# Designing a minibinder for an Actinomycetota HAD-IA family hydrolase

The target is a HAD-IA family hydrolase from an Actinomycetota bacterium.

Target sequence: MSPDITAVAFDFGGPVLVTPFERLRWLERQLQLPEMRLDWRGPFDSHGDPLWRQLQARQITERDYWHRRAEEVAEHTGGSTPRELFGSLYSGPAEQFVRPEAVTFLDAVHDLGLATAIFTNDLRDFQGEEWARRIPFIQAVDIIVDGSITGVLKPDPQSYALLIAALDRKPAEILYIDDQPFNVEAGRDAGLIAVWFDVTEPEESYQRARDIITRGG

Starting binder: MSEEKFEELVEKARKLREMLEEGADEEEISELAEEVIEDVLELDDEEKKELKDRLGFLVAPIERKGGKEDAIVLDPNDNSPEAALVKPPKEEEQ

The predicted pose of the binder on its target:
């Protein structure tokens, strides 16, 4: 018998935002670079992205990955940190970088009366408070647990303890969606119902999540 | 952050934990928590690490819908969510 889910926690980058890898053509236009100049492959072809493979092997952090990518384009963004890079990547209307599948799923979660959280490592540091306030998805959730504010990051067990405490739910009542396998594993270790989000198949990933929240009901 | 303001933050965070453990008046807890949250939000990563080292516990700001902020206190030696000290939202405001 599946546990009754009473809350959903979303990783933000990947499950809710399209990935930076899906916005490279947009980024090139913002930076006035030739089409196809940027070749960051990430999860879409990890063989062709040795830095991404180092992240998946946990040899570097996600912050390390994006700092190095930000340095590669620093001449064009005006800064060498992820803040400048992500400002260019996620410029423009939110409809262009928030997944419609995420919005549809959030609507279903709300229709069932479930609590909602964003559970992320770098939102304020990478995007800033002003940007975040303008995003309808962010406005719609009950709680934001942001490692750049709290000072503890996924997959540290303390970050999951914060999420569970903030939601005030039993861990087994929380559906947690994240695109990083090592974060999903840590979520399962904390007792969450953790589901891996495949960024190459967002519709199928949200269908699996939907199946979970409706089977208990 | 200045050294004087940082030392004041350490004292306020210790008081906040004490008040949460004792179940002090919720209005007093909320007022102190707002002060602590404001100060913690000004810290960079190195200062956050220093604060945690000085306190022996984590003080983590959490944003709730409507812009309301709370602080969660976690013991670094007990990562269980049951050990967290959190002021529950008042039911009258739902």
């Amino acid at each position: 018998m599946s546990p009754d889910i009473t809350a959903v926690a979303f990783d933000f980058g990947g499950p809710v935002l399209v990935t930076p890898f899906e916005r490279l053509r947009w980024l090139e236009r913002q930076l006035q670079l030739p089409e196809m100049r940027l070749d960051w492959r990430g999860p879409f072809d990890s063989h062709g992205d040795p830095l991404w493979r180092q992240l998946q092997a946990r040899q570097i952090t996600e912050r390390d990955y994006w700092h190095r990518r930000a340095e590669e384009v620093a001449e064009h963004t005006g800064g060498s940190t992820p803040r400048e890079l992500f400002g260019s990547l996620y410029s423009g209307p939110a409809e262009q970088f928030v997944r419609p599948e995420a919005v549809t799923f959030l609507d279903a979660v709300h229709d069932l009366g479930l609590a909602t959280a964003i559970f992320t490592n770098d939102l304020r540091d990478f995007q800033g408070e002003e940007w975040a306030r303008r995003i309808p998805f962010i406005q719609a959730v009950d709680i934001i647990v942001d490692g750049s504010i709290t000072g503890v990051l996924k997959p540290d067990p303390q970050s999951y303890a914060l999420l569970i405490a903030a939601l005030d739910r039993k861990p087994a009542e929380i559906l947690y969606i994240d695109d990083q396998p090592f974060n999903v594993e840590a979520g399962r270790d904390a007792g969450l119902i953790a589901v891996w989000f495949d960024v190459t198949e967002p519709e199928e990933s949200y269908q699996r999540a939907r199946d979970i929240i409706t089977r208990g009901g | 952050m200045s050294e004087e303001k940082f030392e004041e933050l350490v004292e306020k965070a210790r008081k906040l934990r004490e008040m949460l453990e004792e179940g002090a008046d919720e209005e007093e807890i909320s007022e102190l928590a707002e002060e602590v949250i404001e100060d913690v939000l000004e810290l960079d990563d190195e200062e956050k690490k220093e604060l945690k080292d000085r306190l022996g516990f984590l003080v983590a700001p959490i944003e709730r819908k409507g812009g309301k902020e709370d602080a969660i206190v976690l013991d670094p030696n007990d990562n269980s969510p049951e050990a967290a000290l959190v002021k529950p939202p008042k039911e009258e405001e739902q």

All structures and binding changes described here are computational predictions rather than experimental observations.

## The binder's strands and C-terminal loops

The first candidate was L58S/I62L/R64T/I72Q. On the binder's first strand, L58 lay against target V152, Q158 and L162, I62 met target V145, and R64 hydrogen-bonded to the backbone of target A166. I72, on the second strand, covered target L162, A165 and A166. Predicted affinity decreased sharply, and the model could not place the binder reliably. Putting polar serine and glutamine over a largely hydrophobic patch was a plausible cause, though no single mutation could be blamed.

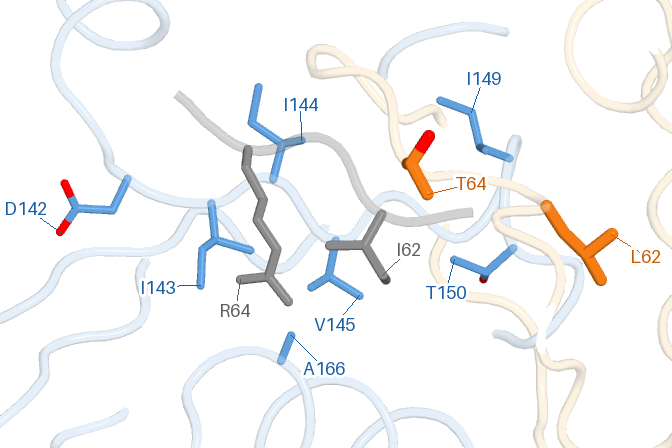
I62L and R64T overlaid on the earlier pose near target D142 to V145, I149, T150 and A166, with old side chains gray, new ones orange and target residues blue. Only one of the repeated predictions is pictured each time, with dashes for its possible hydrogen bonds; the text follows the consensus of the predictions, so the two can differ.

K90P changed a lysine in the binder's tail that had no lasting contact with the target. It scored level with the starting design and was not kept. Proline made no contact either, so neither charge nor backbone flexibility seemed to matter much here.

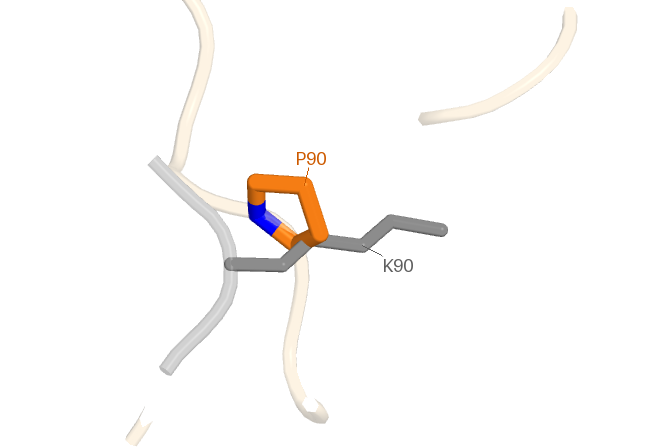
K90P, with no target residue near enough to show.

S80E replaced another loop residue that stood clear of the target. This was a better predicted binder and became the current lead. E80 did not engage the target, but binder K65 gained a contact with target A140, while binder L58 lost target Q158 and binder P81 lost target I164. These indirect changes did not clearly explain the gain.

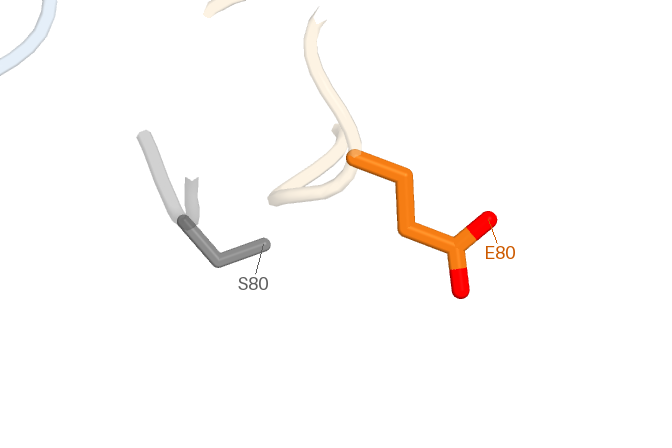
S80E, with the old binder overlaid on the new pose and no target residue in range.

## The strand faces toward target L162 and I149

I62Q altered a first-strand isoleucine that, in the current lead, nestled among target V145, L162 and A166. The candidate was predicted to bind much more weakly, had no dependable binding mode, and was dropped. As a lone mutation, it tied the loss to position 62. Glutamine's amide needs hydrogen-bond partners, which those nonpolar side chains cannot supply, so burying it was probably costly.

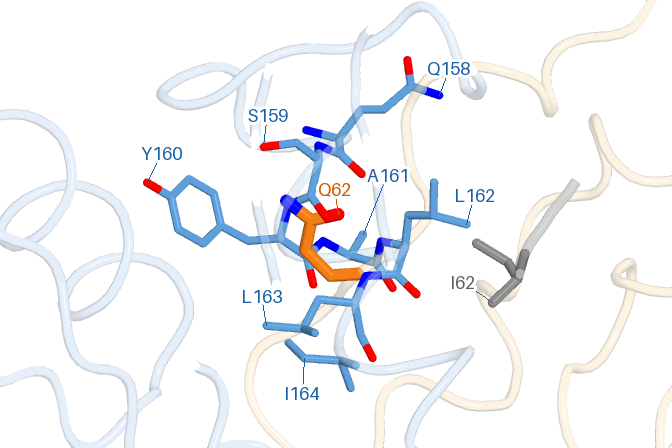
I62Q overlaid on the earlier pose, with target Q158 through I164 shown.

Next came A60Q/E63D/I72N/L74F. Binder A60 sat against target T150 and L162, and E63 rested on target I144, sharing a backbone hydrogen bond with it. Binder I72 touched target L162, and L74 touched both A161 and L162. The calculation strongly disfavored the combination and found no convincing pose. Three of the mutations converged on target L162, where added polarity or bulk may have spoiled the fit. Aspartate and asparagine also tend to be poor strand formers.

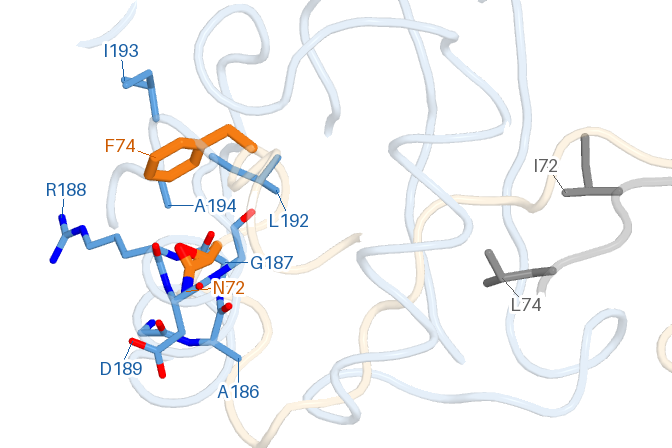
I72N and L74F overlaid on the earlier pose, with target E185 to A190 and L192 to A194 shown.

E69Y changed a second-strand glutamate that had no regular partner on the target. Predicted affinity increased, and the mutation joined S80E in the current lead. The tyrosine lay against target I149, probably helping by covering that hydrophobic side chain with its ring. The gain came even though binder R64 lost its contact with target I143 and its hydrogen bond to the A166 backbone.

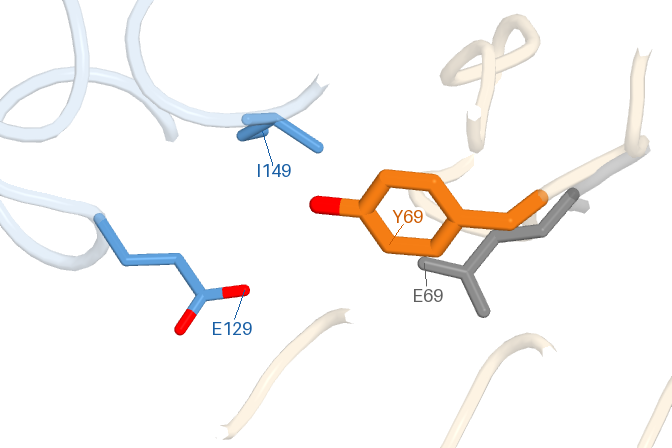
E69Y shown with target E129 and I149.

## The helices and neighboring strand positions

L41I was in the binder's second helix, where the backbone of L41 hydrogen-bonded to target R124. Predicted affinity was essentially unchanged, and leucine stayed. Isoleucine preserved the bond, as one might expect when an interaction uses the main chain and the side chains are so similar.

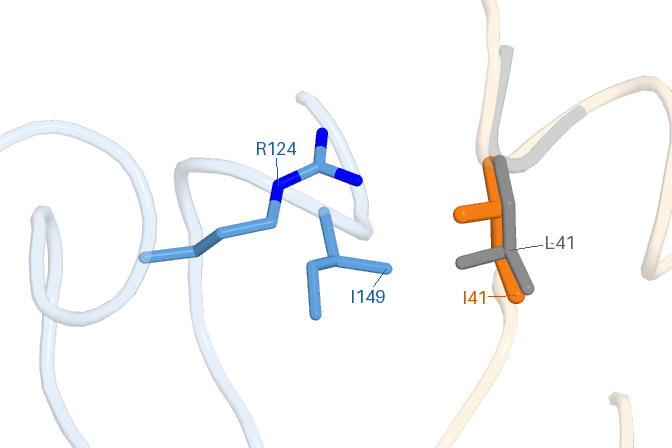
L41I shown with target R124 and I149.

K48W/P61I/E63W/P76R reached across several parts of the binder. K48, in the third helix, hydrogen-bonded to the backbone of target S148 and, like P61, leaned on target I149. Binder E63 paired with target I144, and P76 only grazed target Q158. The result was a far poorer predicted binder, with no trustworthy placement, and it was discarded. Tryptophan could not reproduce lysine's flexible reach toward the target backbone, and the larger side chains may have crowded the area around I149. Their separate effects remained unknown.

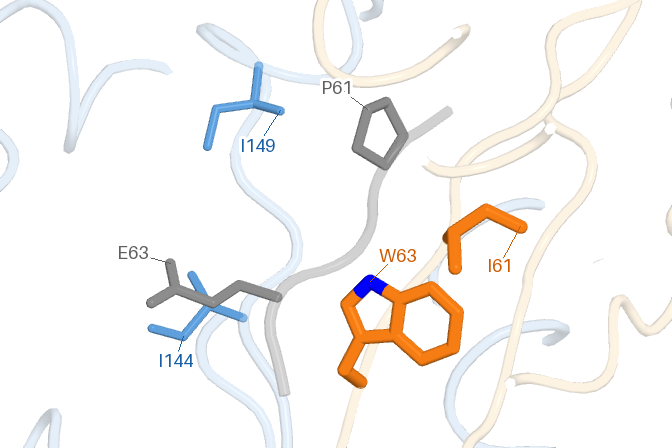
E63W and P61I overlaid on the earlier pose beside target I144 and I149.

I72V trimmed the second-strand side chain that covered target L162, A165 and A166. The calculation had no real preference, so the current lead stood. Valine reached the same target residues, although the bond between binder L41 and target R124 disappeared. Being hydrophobic and beta-branched like isoleucine, valine apparently suited both the strand and the patch.

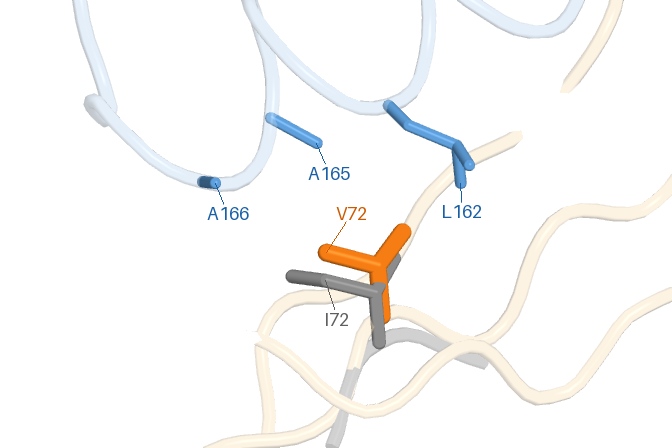
I72V shown with target L162, A165 and A166.

In D45H/K52E/A60D/Y69L, the first two mutations fell in the third helix. Binder D45 formed a salt bridge with target R63, while also lying near the like-charged target D125, and K52 hydrogen-bonded to target Q158. Binder A60 contacted target T150 and L162, and Y69 contacted target I149. This candidate scored far below the current lead and was set aside.

H45 gave up the salt bridge and only brushed target G151, while E52 and L69 made no persistent contacts. Binder L41 and K48 also lost their hydrogen bonds to target R124 and S148. D60 stayed against target T150 and L162, putting a charge beside a hydrophobic side chain. Any of these changes could have contributed.

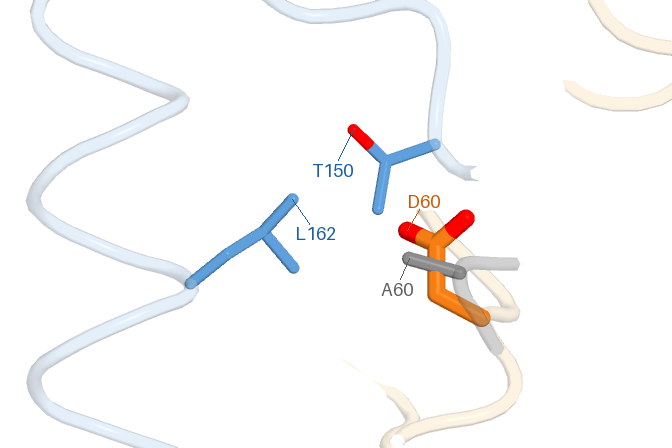
A60D shown with target T150 and L162.

## The loops and strand edges

N77S swapped a loop asparagine that did not engage the target. The candidate was predicted to bind about as tightly as the current lead and was not adopted. Serine also stayed out of contact, consistent with a neutral exchange of small polar residues away from the interface.

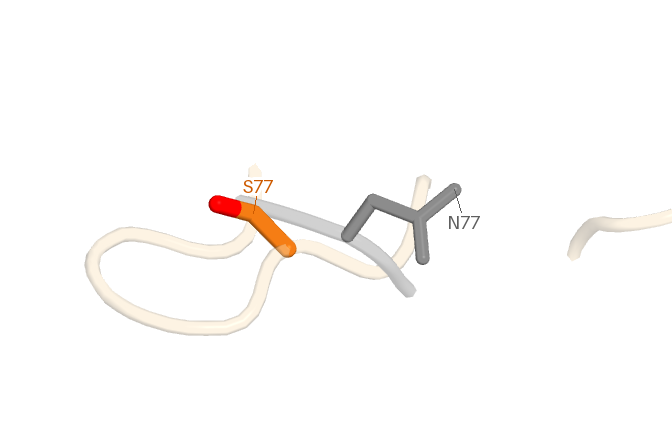
N77S, with no target residue close enough to appear.

K65L/Y69K/E82D/P89R combined two interface positions with two that lacked stable contacts. Binder K65, in the loop between the first two strands, touched target A140 and D142 and shared a backbone hydrogen bond with D142. Binder Y69 covered target I149. Predicted affinity decreased greatly, leaving the current lead in place.

The binder shifted on the target, and its I62 lost contact with target V145. L65 kept the D142 interactions but no longer reached A140, while K69, D82 and R89 had no consistent partners. Like leucine earlier, lysine at 69 failed to reach target I149, which suggested that the ring mattered. Both replacements came with other mutations, however.

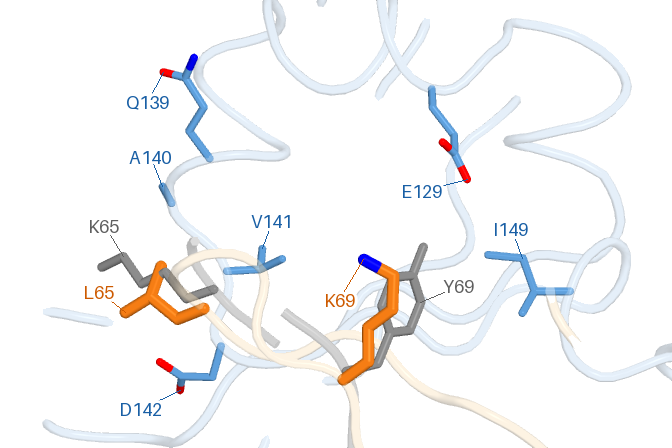
K65L and Y69K shown with target E129, Q139 to D142 and I149.

K48Q/L58P/A60M/E63R changed the third helix and first strand. Binder K48 had engaged the target S148 backbone and I149, L58 had met target V152 and L162, A60 had met target T150 and L162, and E63 had paired with target I144. The set was heavily disfavored by the calculation and was not carried forward.

Q48 hydrogen-bonded to the backbone of target I149 instead. M60 kept alanine's contacts and added target V152, and R63 on the binder preserved the pairing with target I144. P58, however, lost leucine's contacts altogether. Proline also lacks a backbone NH and often distorts strands, making it a likely but unproven culprit.

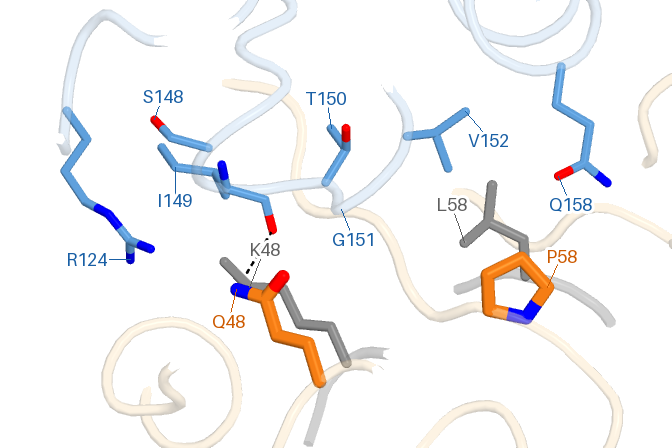
K48Q and L58P shown with target R124, S148 to V152 and Q158.

K68Q/A71L/I72V/P88L changed three second-strand residues and one in the tail. Of these, only binder I72 had stable contacts, with target L162, A165 and A166. The candidate was predicted to bind more tightly, and all four mutations entered the current lead. V72 retained those contacts, Q68, L71 and L88 made none, and binder P76 settled against target Q158. Since I72V alone had been neutral, the gain probably involved the other mutations, perhaps through the binder's own fold. The contacts did not settle this.

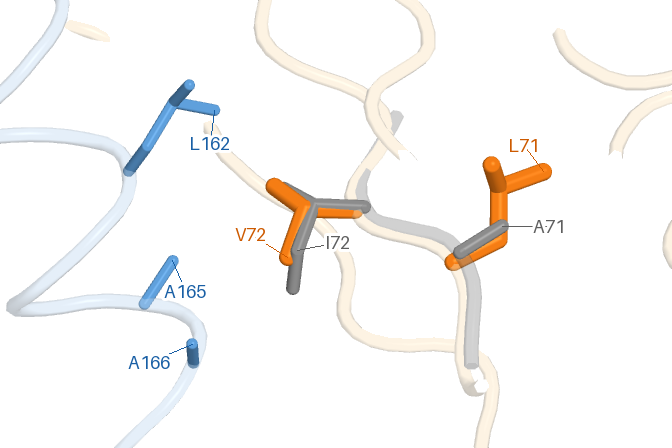
I72V and A71L shown with target L162, A165 and A166.

L20I/R64M/D78A/K90P involved just one residue at the interface, binder R64, which by then only skimmed target D142 and I143. The others lay in the first helix and the loops, without lasting contacts. The candidate scored about even with the current lead and did not replace it. M64 rested against target I143, a reasonable hydrophobic pairing that brought no net gain in this combination. The other new residues remained out of contact.

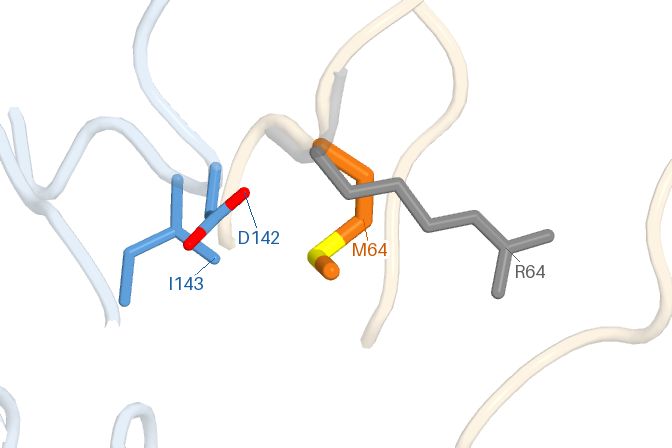
R64M shown with target D142 and I143.

## The complete interface

The best design carried K68Q/E69Y/A71L/I72V/S80E/P88L. It was a much better predicted binder than the starting design, and its interface was modelled with confidence.

Final binder: MSEEKFEELVEKARKLREMLEEGADEEEISELAEEVIEDVLELDDEEKKELKDRLGFLVAPIERKGGQYDLVVLDPNDNEPEAALVKLPKEEEQ

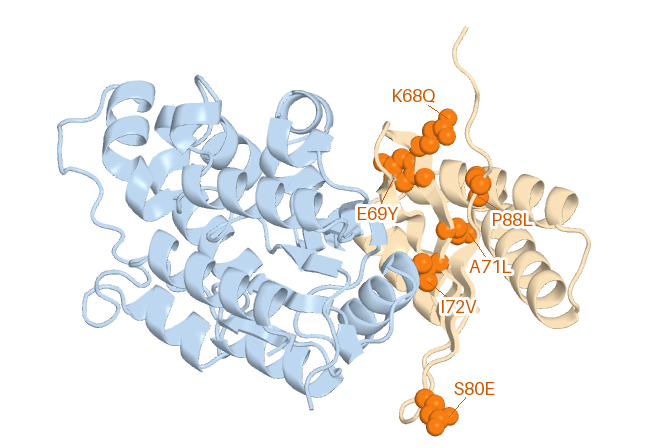
The final complex, with the target pale blue, the binder pale orange and side chains that differ from the start as orange spheres.

The predictions favor a nonpolar binder face over target V145, V152, L162, A165 and A166, supplied by L58, A60, I62, I72 or V72, and L74. The evidence is clearest at binder position 62, where glutamine alone caused a large predicted loss. Binder residues 63 and 65 add backbone hydrogen bonds to target I144 and D142.

Around target I149, the calculation favors tyrosine at binder position 69, alongside P61 and K48. In the final model, that tyrosine also hydrogen-bonds to target R124. The helical polar contacts look worth keeping, though none was tested alone: binder D45 with target R63, K48 with the target S148 backbone, and K52 with target Q158.

The predictions argue against polar or charged side chains on the hydrophobic face. More tentatively, since these changes came in groups, they disfavor proline at binder position 58, tryptophans at 48 and 63, and losing the ring at 69.